The target is a DUF3081 domain-containing protein from Ferrimonas: MSERIDVAPALHAVQLVIENGEVCPQGYKFEGFVADSDNDGYNVSLSHGAVELSIGFHNAYTLKSPNDAATERFLDCINQLLAGKKQGWVSH

The starting design is an 88-residue helical minibinder: DKEVKIIMKKLIELKNNVSDKKKIKKIAKKAKKIAKKLLKKGKYDKRKVKVYILYLDYLESNAEELSEEEIKENVERIIEFFIKLISQ

Predicted starting complex, target first:
Amino acid sequence: MSERIDVAPALHAVQLVIENGEVCPQGYKFEGFVADSDNDGYNVSLSHGAVELSIGFHNAYTLKSPNDAATERFLDCINQLLAGKKQGWVSH
Amino acid sequence: DKEVKIIMKKLIELKNNVSDKKKIKKIAKKAKKIAKKLLKKGKYDKRKVKVYILYLDYLESNAEELSEEEIKENVERIIEFFIKLISQ
């Protein structure tokens, strides 16, 4: 559990994707991420490439990833999104 | 809106009590309950409200394991999310 994913950065990334992204059939798309929520529950999801993270209550999450290297790149992509290029995404 | 006013009050309480992890846990739990009512009303974007609810749940679940500075950072983000949510 403690060696896995801290869901707070992922929740922040979902918020940024929803705020800055374009709506699409799969939810919101932004910077290679797709974010959505389930229809009848409280779970939210964030995907990038082959990796999908679904987040629920009590730090619960489900990770779909082909391997540990893909997971680490996914987490790095989240950190890059959060690292503050929000203002840079307006290209000025 | 009644739920918005209650949530704003709870967020101020969070900001003022970042050193008291047991209070943070209790306040976040209460704010989460009210935010679930807000979701059922359907006035605001459901995806944004669900992210907000999960952020409060994160704080409730992890308050005792977070440092005071980490709690402060998360509370500030939760406040920012809520202000943006109600400004739509």

All structures and outcomes here are computed, so statements about binding are predictions, not measurements.

The binder's third helix supplies most of the interface. Its Leu54 rests against target Leu11, Val44, Gly56 and Phe57, while its Lys50 and Asp57 hydrogen-bond to the backbone of target loops. Helix 2 leans on target Tyr42 and Phe57, and helix 4 meets target His12, Gln15 and Glu19.

## Trial 1: Phe81Leu

Binder Phe81, in helix 4, touches target His12 and Gln15. With leucine, the modelled interaction is essentially unchanged. Leu81 keeps only the Gln15 contact, suggesting that the ring is dispensable.

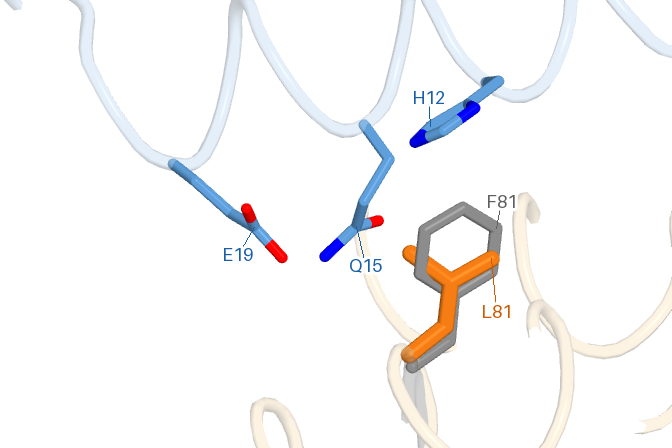
Phe81Leu, with the old side chain gray, the new one orange, and target His12, Gln15 and Glu19 blue. Each close-up shows one of several predicted models, with close polar atoms joined by dashes; the text counts only contacts that most of the models share.

## Trial 2: Leu54Ser and Asp57Glu

Binder Leu54 occupies the central hydrophobic patch, while Asp57 touches target Phe57 and bonds to the His58 backbone. Together, the substitutions are predicted to destabilize the complex greatly. No reliable pose emerges; lost nonpolar packing, the longer acid or both could be responsible.

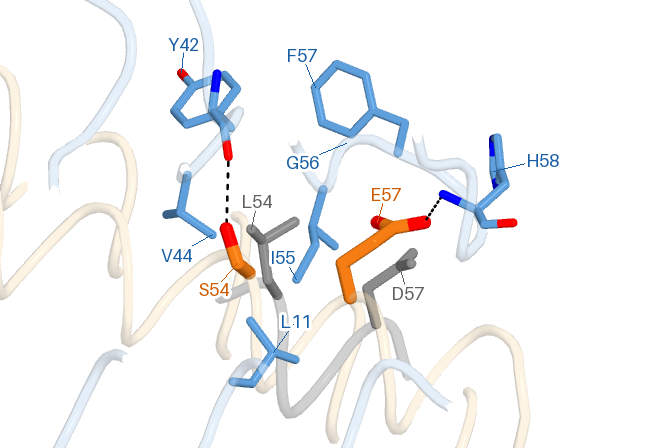
Leu54Ser and Asp57Glu near target Leu11, Val44, Phe57 and His58.

## Trial 3: Asp57Leu

This time binder Asp57, beside target Phe57 and His58, changes alone. The modelled interaction gets much weaker, and the binder's placement becomes uncertain. Leucine's side chain cannot hydrogen-bond, so the link to the target backbone probably matters.

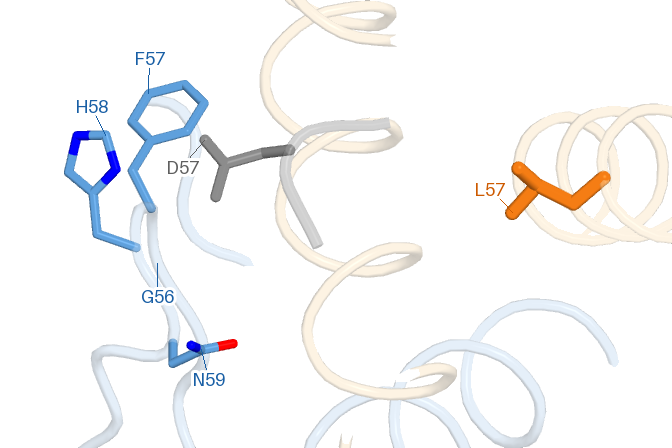
Asp57Leu laid onto the earlier pose, beside target Phe57 and His58.

## Trial 4: Tyr58Phe

Binder Tyr58, in helix 3, lies against target Val7 and Ala8. Removing its hydroxyl leaves predicted stability about the same. Phenylalanine keeps both contacts, so the ring appears sufficient.

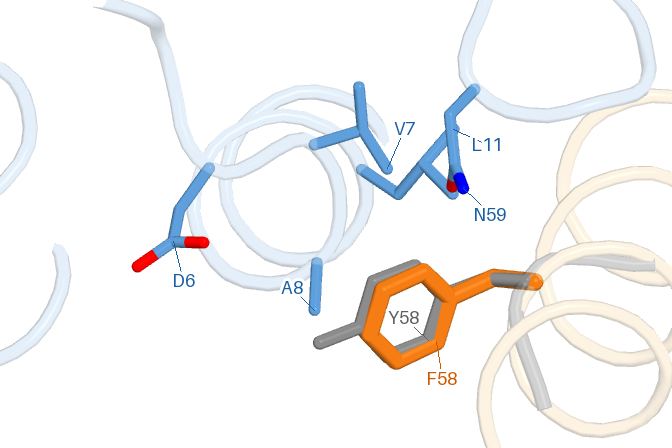
Tyr58Phe beside target Val7 and Ala8.

## Trial 5: Lys50Arg and Asp57Asn

Binder Lys50 touches target Tyr42 and bonds to the Asp38 and Gly41 backbone; binder Asp57 holds the target's His58 backbone. A large destabilization is predicted for this pair. There is no dependable pose to inspect, though either substitution might disturb these backbone bonds.

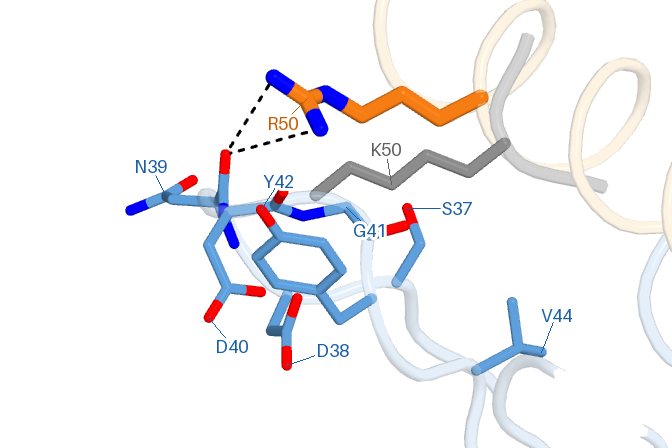
Lys50Arg near target Asp38, Gly41 and Tyr42.

## Trial 6: Val51Thr

In helix 3, binder Val51 contacts target Val14, Gln15 and Val44. The modelled interaction holds steady with threonine. Only the Val14 contact remains, suggesting that this site tolerates a polar residue of similar shape.

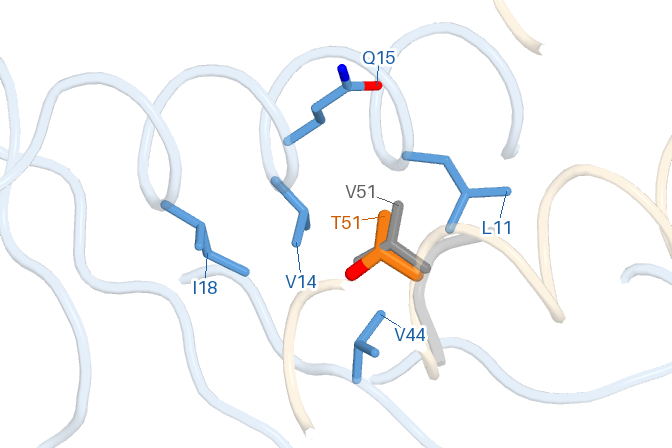
Val51Thr among target Val14, Gln15 and Val44.

## Trial 7: Leu54Tyr and Asp57Asn

Binder Leu54 and Asp57 both touch target Phe57, the first in the hydrophobic patch and the second beside target His58. Replacing them weakens the modelled interaction. The pose shifts: Tyr54 bonds to the backbone of target Gly56, Asn57 to that of Gly41, and helix 2 loses target Tyr42. The bulky ring may force this rearrangement, but its effect is not isolated.

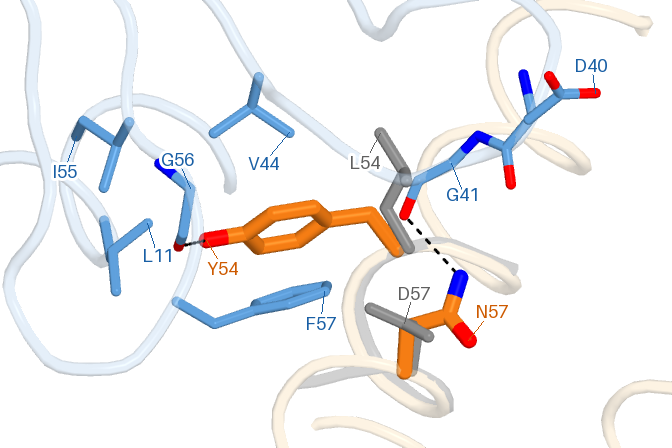
Leu54Tyr and Asp57Asn near target Gly41, Gly56 and Phe57, with the old binder laid onto the new pose.

## Trial 8: Arg47Leu

Binder Arg47, early in helix 3, rests on target Tyr28 and forms a salt bridge with Asp36. Leucine is predicted to stabilize the complex. It gives up the bridge but nestles among target Ile18, Tyr28, Ala35, Asp36, Ser37 and Val44, while binder Lys50 and Tyr55 gain hydrogen bonds to target Ser37 and Gln15, respectively. Filling this partly hydrophobic pocket probably outweighs the charge pair. Arg47Leu is carried forward.

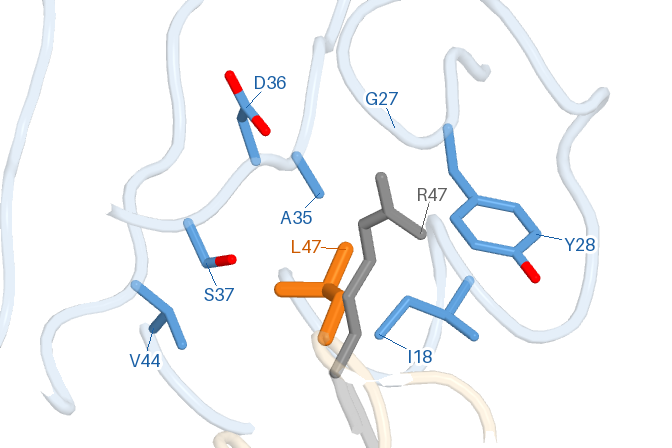
Arg47Leu among target Ile18, Tyr28, Asp36 and Val44.

## Trial 9: Lys36Leu and Leu54Tyr

Binder Lys36, in helix 2, lies across target Tyr42 and Phe57, and binder Leu54 fills the central patch. The modelled interaction gets weaker than in the best design so far. Leu36 loses target Phe57, while Tyr54 adds backbone bonds to target Tyr42 and Ile55. Both designs containing Tyr54 lose ground, hinting at crowding, though neither tests it alone.

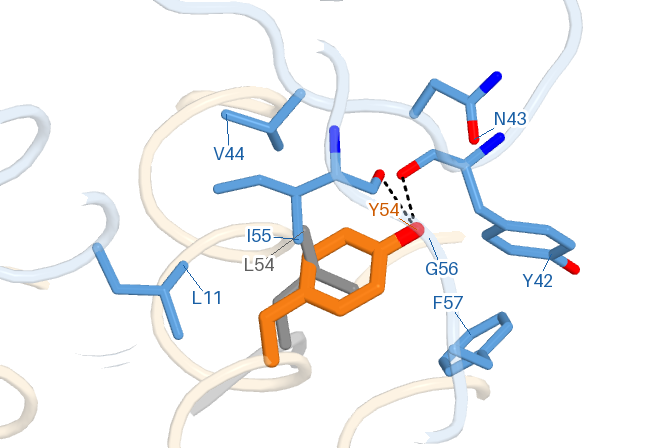
Leu54Tyr among target Leu11, Tyr42, Ile55 and Phe57.

## Trial 10: Leu54Met

Binder Leu54 now touches target Leu11, Val44, Ile55, Gly56 and Phe57. Methionine makes no appreciable difference to predicted stability. It keeps these partners and adds target Tyr42, so a flexible nonpolar chain seems to fit equally well.

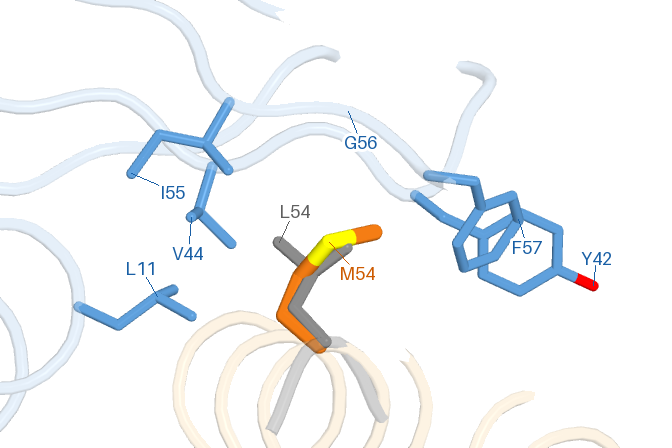
Leu54Met among target Leu11, Tyr42, Val44 and Phe57.

## Trial 11: Lys50Asn and Tyr52Leu

Binder Lys50 engages target Ser37, Asp38, Gly41 and Tyr42, whereas binder Tyr52, also in helix 3, has no lasting target contact. The modelled interaction gets stronger. Asn50 retains Gly41 and Tyr42, and binder Lys46 now bonds to the target's Asp38 and Gly41 backbone and touches Asn39. The shorter asparagine may make room for Lys46, or Leu52 may act through the binder's fold. Both substitutions are carried forward.

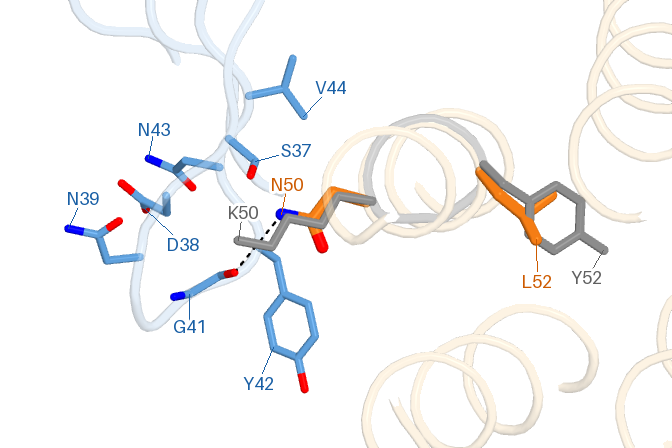
Lys50Asn and Tyr52Leu with target Asp38, Asn39, Gly41 and Tyr42.

## Trial 12: Leu47Tyr

Binder Leu47 sits in the pocket lined by target Ile18, Tyr28, Ala35 and Val44. Tyrosine is predicted to destabilize the complex. It hydrogen-bonds to target Asp36 but loses Ile18, Ala35 and Val44, perhaps because the ring cannot enter as deeply.

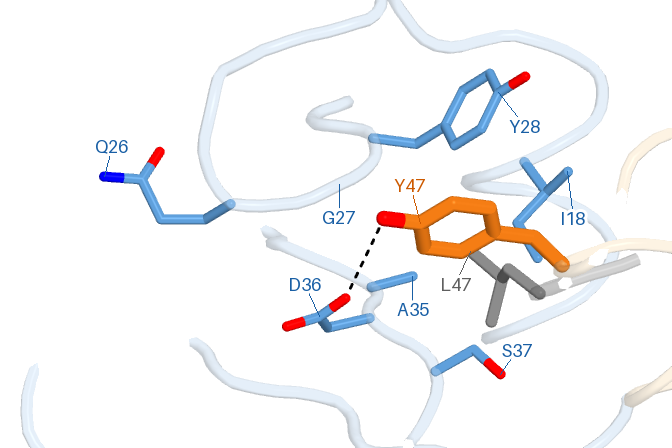
Leu47Tyr near target Ile18, Tyr28 and Asp36.

## Trial 13: Arg77Lys

From helix 4, binder Arg77 leans on target His12. With lysine, the modelled interaction weakens. Lys77 only grazes target His12 and Gln15, suggesting that arginine's reach or flat guanidinium group offers something charge alone does not.

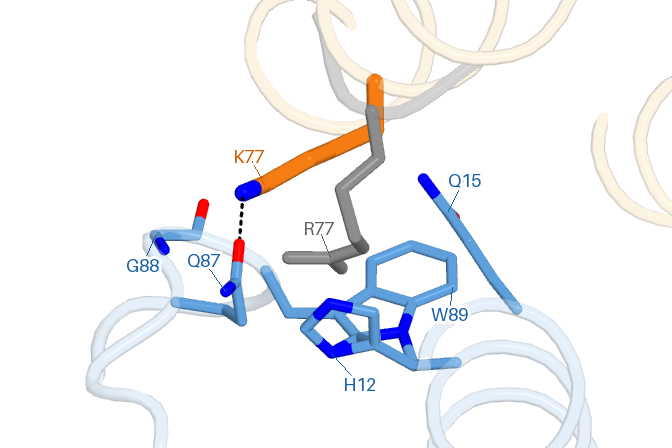
Arg77Lys beside target His12 and Gln15.

## Trial 14: Leu47Gln and Glu80Gln

Binder Leu47 fills the pocket by target Ile18 and Val44, while Glu80, in helix 4, has no steady target partner. The pair is predicted to destabilize the complex severely. Gln47 bonds to target Asp36 and the Gln26 backbone but abandons Ile18, Ala35 and Val44. Since Gln80 stays off the interface, lost hydrophobic packing is the likelier cause.

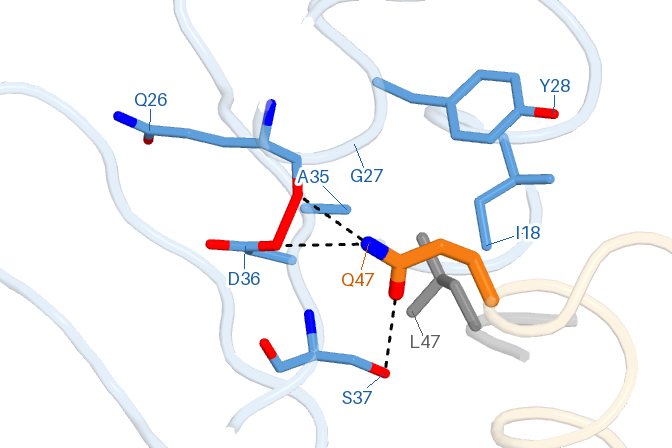
Leu47Gln near target Ile18, Gln26, Tyr28 and Asp36.

## Trial 15: Glu80Ser

Binder Glu80, which lacks a regular target contact, now changes alone. Predicted stability stays level. Serine finds no partner either, supporting the inference that position 47 drives the previous result.

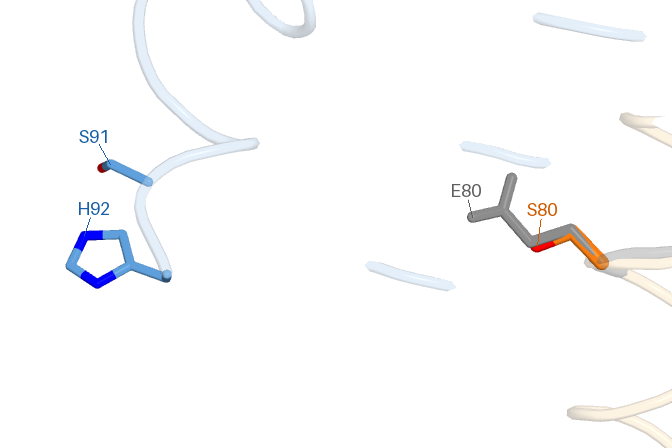
Glu80Ser with target Ser91 and His92.

## Trial 16: Asn50Lys and Val51Thr

Binder Asn50 contacts target Gly41 and Tyr42, and binder Val51 touches target Val44. The modelled interaction is about as strong as in the best design so far. Lys50 regains the target's Asp38 backbone and adds a salt bridge to that residue, Thr51 meets target Val14, and binder Lys46 releases the loop. The two lysines may be alternative ways of holding it.

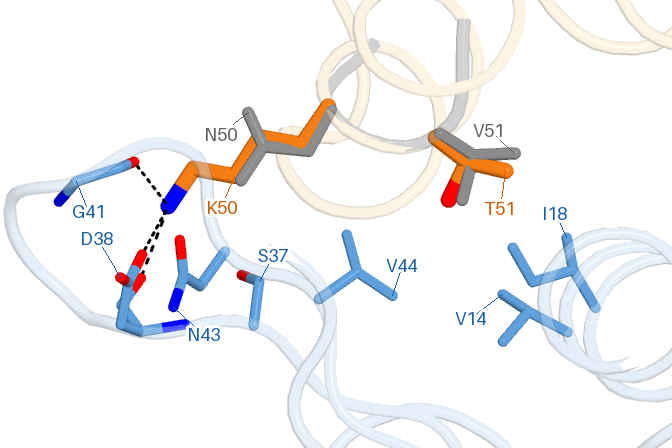
Asn50Lys and Val51Thr near target Val14, Asp38, Gly41 and Val44.

## Trial 17: Tyr58Ala and Arg77Tyr

Binder Tyr58 covers target Val7 and Ala8, and binder Arg77 meets target His12. These substitutions make the modelled interaction far weaker. Ala58 only brushes Val7, whereas Tyr77 keeps His12. Losing the ring at 58 is a plausible cause, although losing the arginine may contribute.

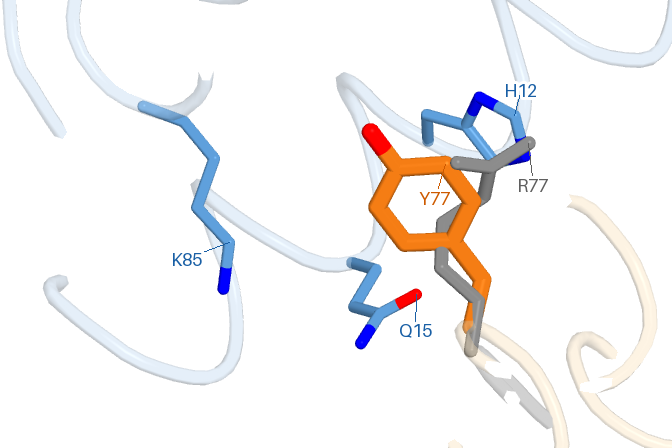
Arg77Tyr near target His12, Gln15 and Lys85.

## Trial 18: Asn74Lys

Binder Asn74, in helix 4, makes no persistent target contact. Lysine leaves the modelled interaction much as it was. It just reaches target Ala8, so the position seems peripheral.

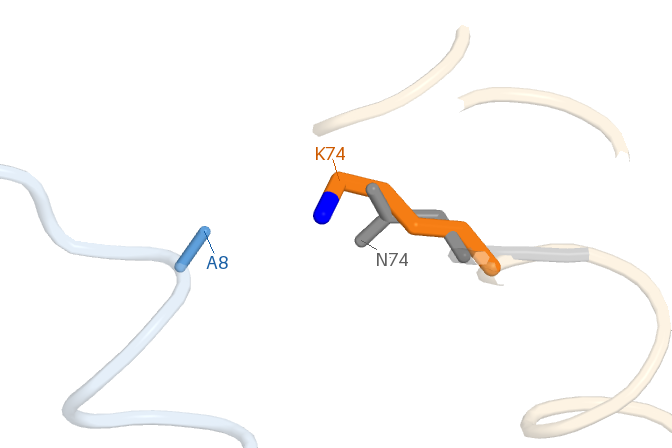
Asn74Lys near target Ala8.

## Trial 19: Lys46Arg and Tyr55Phe

Binder Lys46 holds the target loop at Asp38, Asn39 and Gly41; binder Tyr55 touches target Leu11 and hydrogen-bonds to Gln15. The prediction is a less stable complex. Arg46 adds backbone bonds to target Asn39 and Asp40, while Phe55 keeps both neighbours but loses the hydrogen bond. The missing hydroxyl may matter, but the contacts do not settle it.

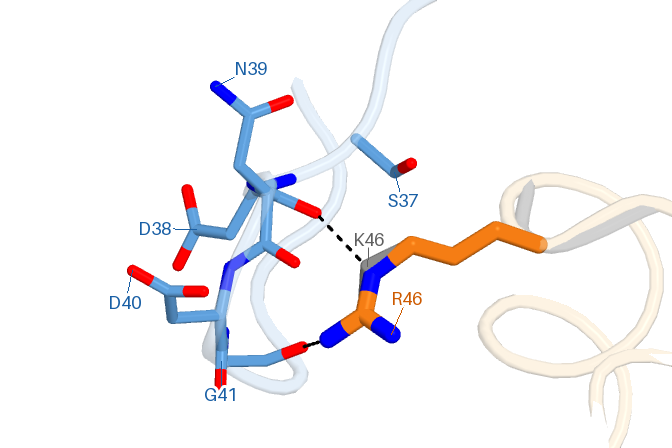
Lys46Arg beside target Asp38, Asn39, Asp40 and Gly41.

## The final design

The best design overall carries Arg47Leu, Lys50Asn and Tyr52Leu, and its modelled interaction is much stronger than that of the starting design: DKEVKIIMKKLIELKNNVSDKKKIKKIAKKAKKIAKKLLKKGKYDKLKVNVLILYLDYLESNAEELSEEEIKENVERIIEFFIKLISQ

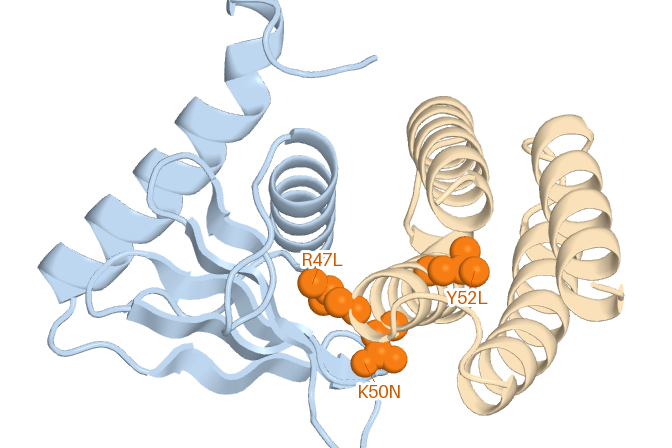
The final complex, with the target pale blue, the binder pale orange and the substituted side chains as orange spheres.

## What this target wants

The predictions favor a binder helix with aliphatic anchors at positions 47 and 54. Leucine at 47 suits the pocket around target Ile18, Ala35 and Val44, and leucine or methionine at 54 suits the patch around target Leu11 and Phe57. An aromatic ring at binder position 58 covers target Val7 and Ala8.

Around this core, they favor polar side chains that reach the target backbone: binder Asp57 for target His58, and either Lys46 with Asn50, or Lys50, for the target loop from Asp38 to Gly41. Arginine is preferred to lysine at binder position 77. Binder Leu52 and Tyr55 are reasonable to keep, though neither is tested alone, while positions 51, 74, 80 and 81 tolerate the single substitutions tried.

The models argue against tyrosine or long polar residues at 47 and leucine at 57, and less certainly against serine or tyrosine at 54 and alanine at 58. In the pocket that receives position 47, new hydrogen bonds do not appear to repay the loss of close nonpolar packing.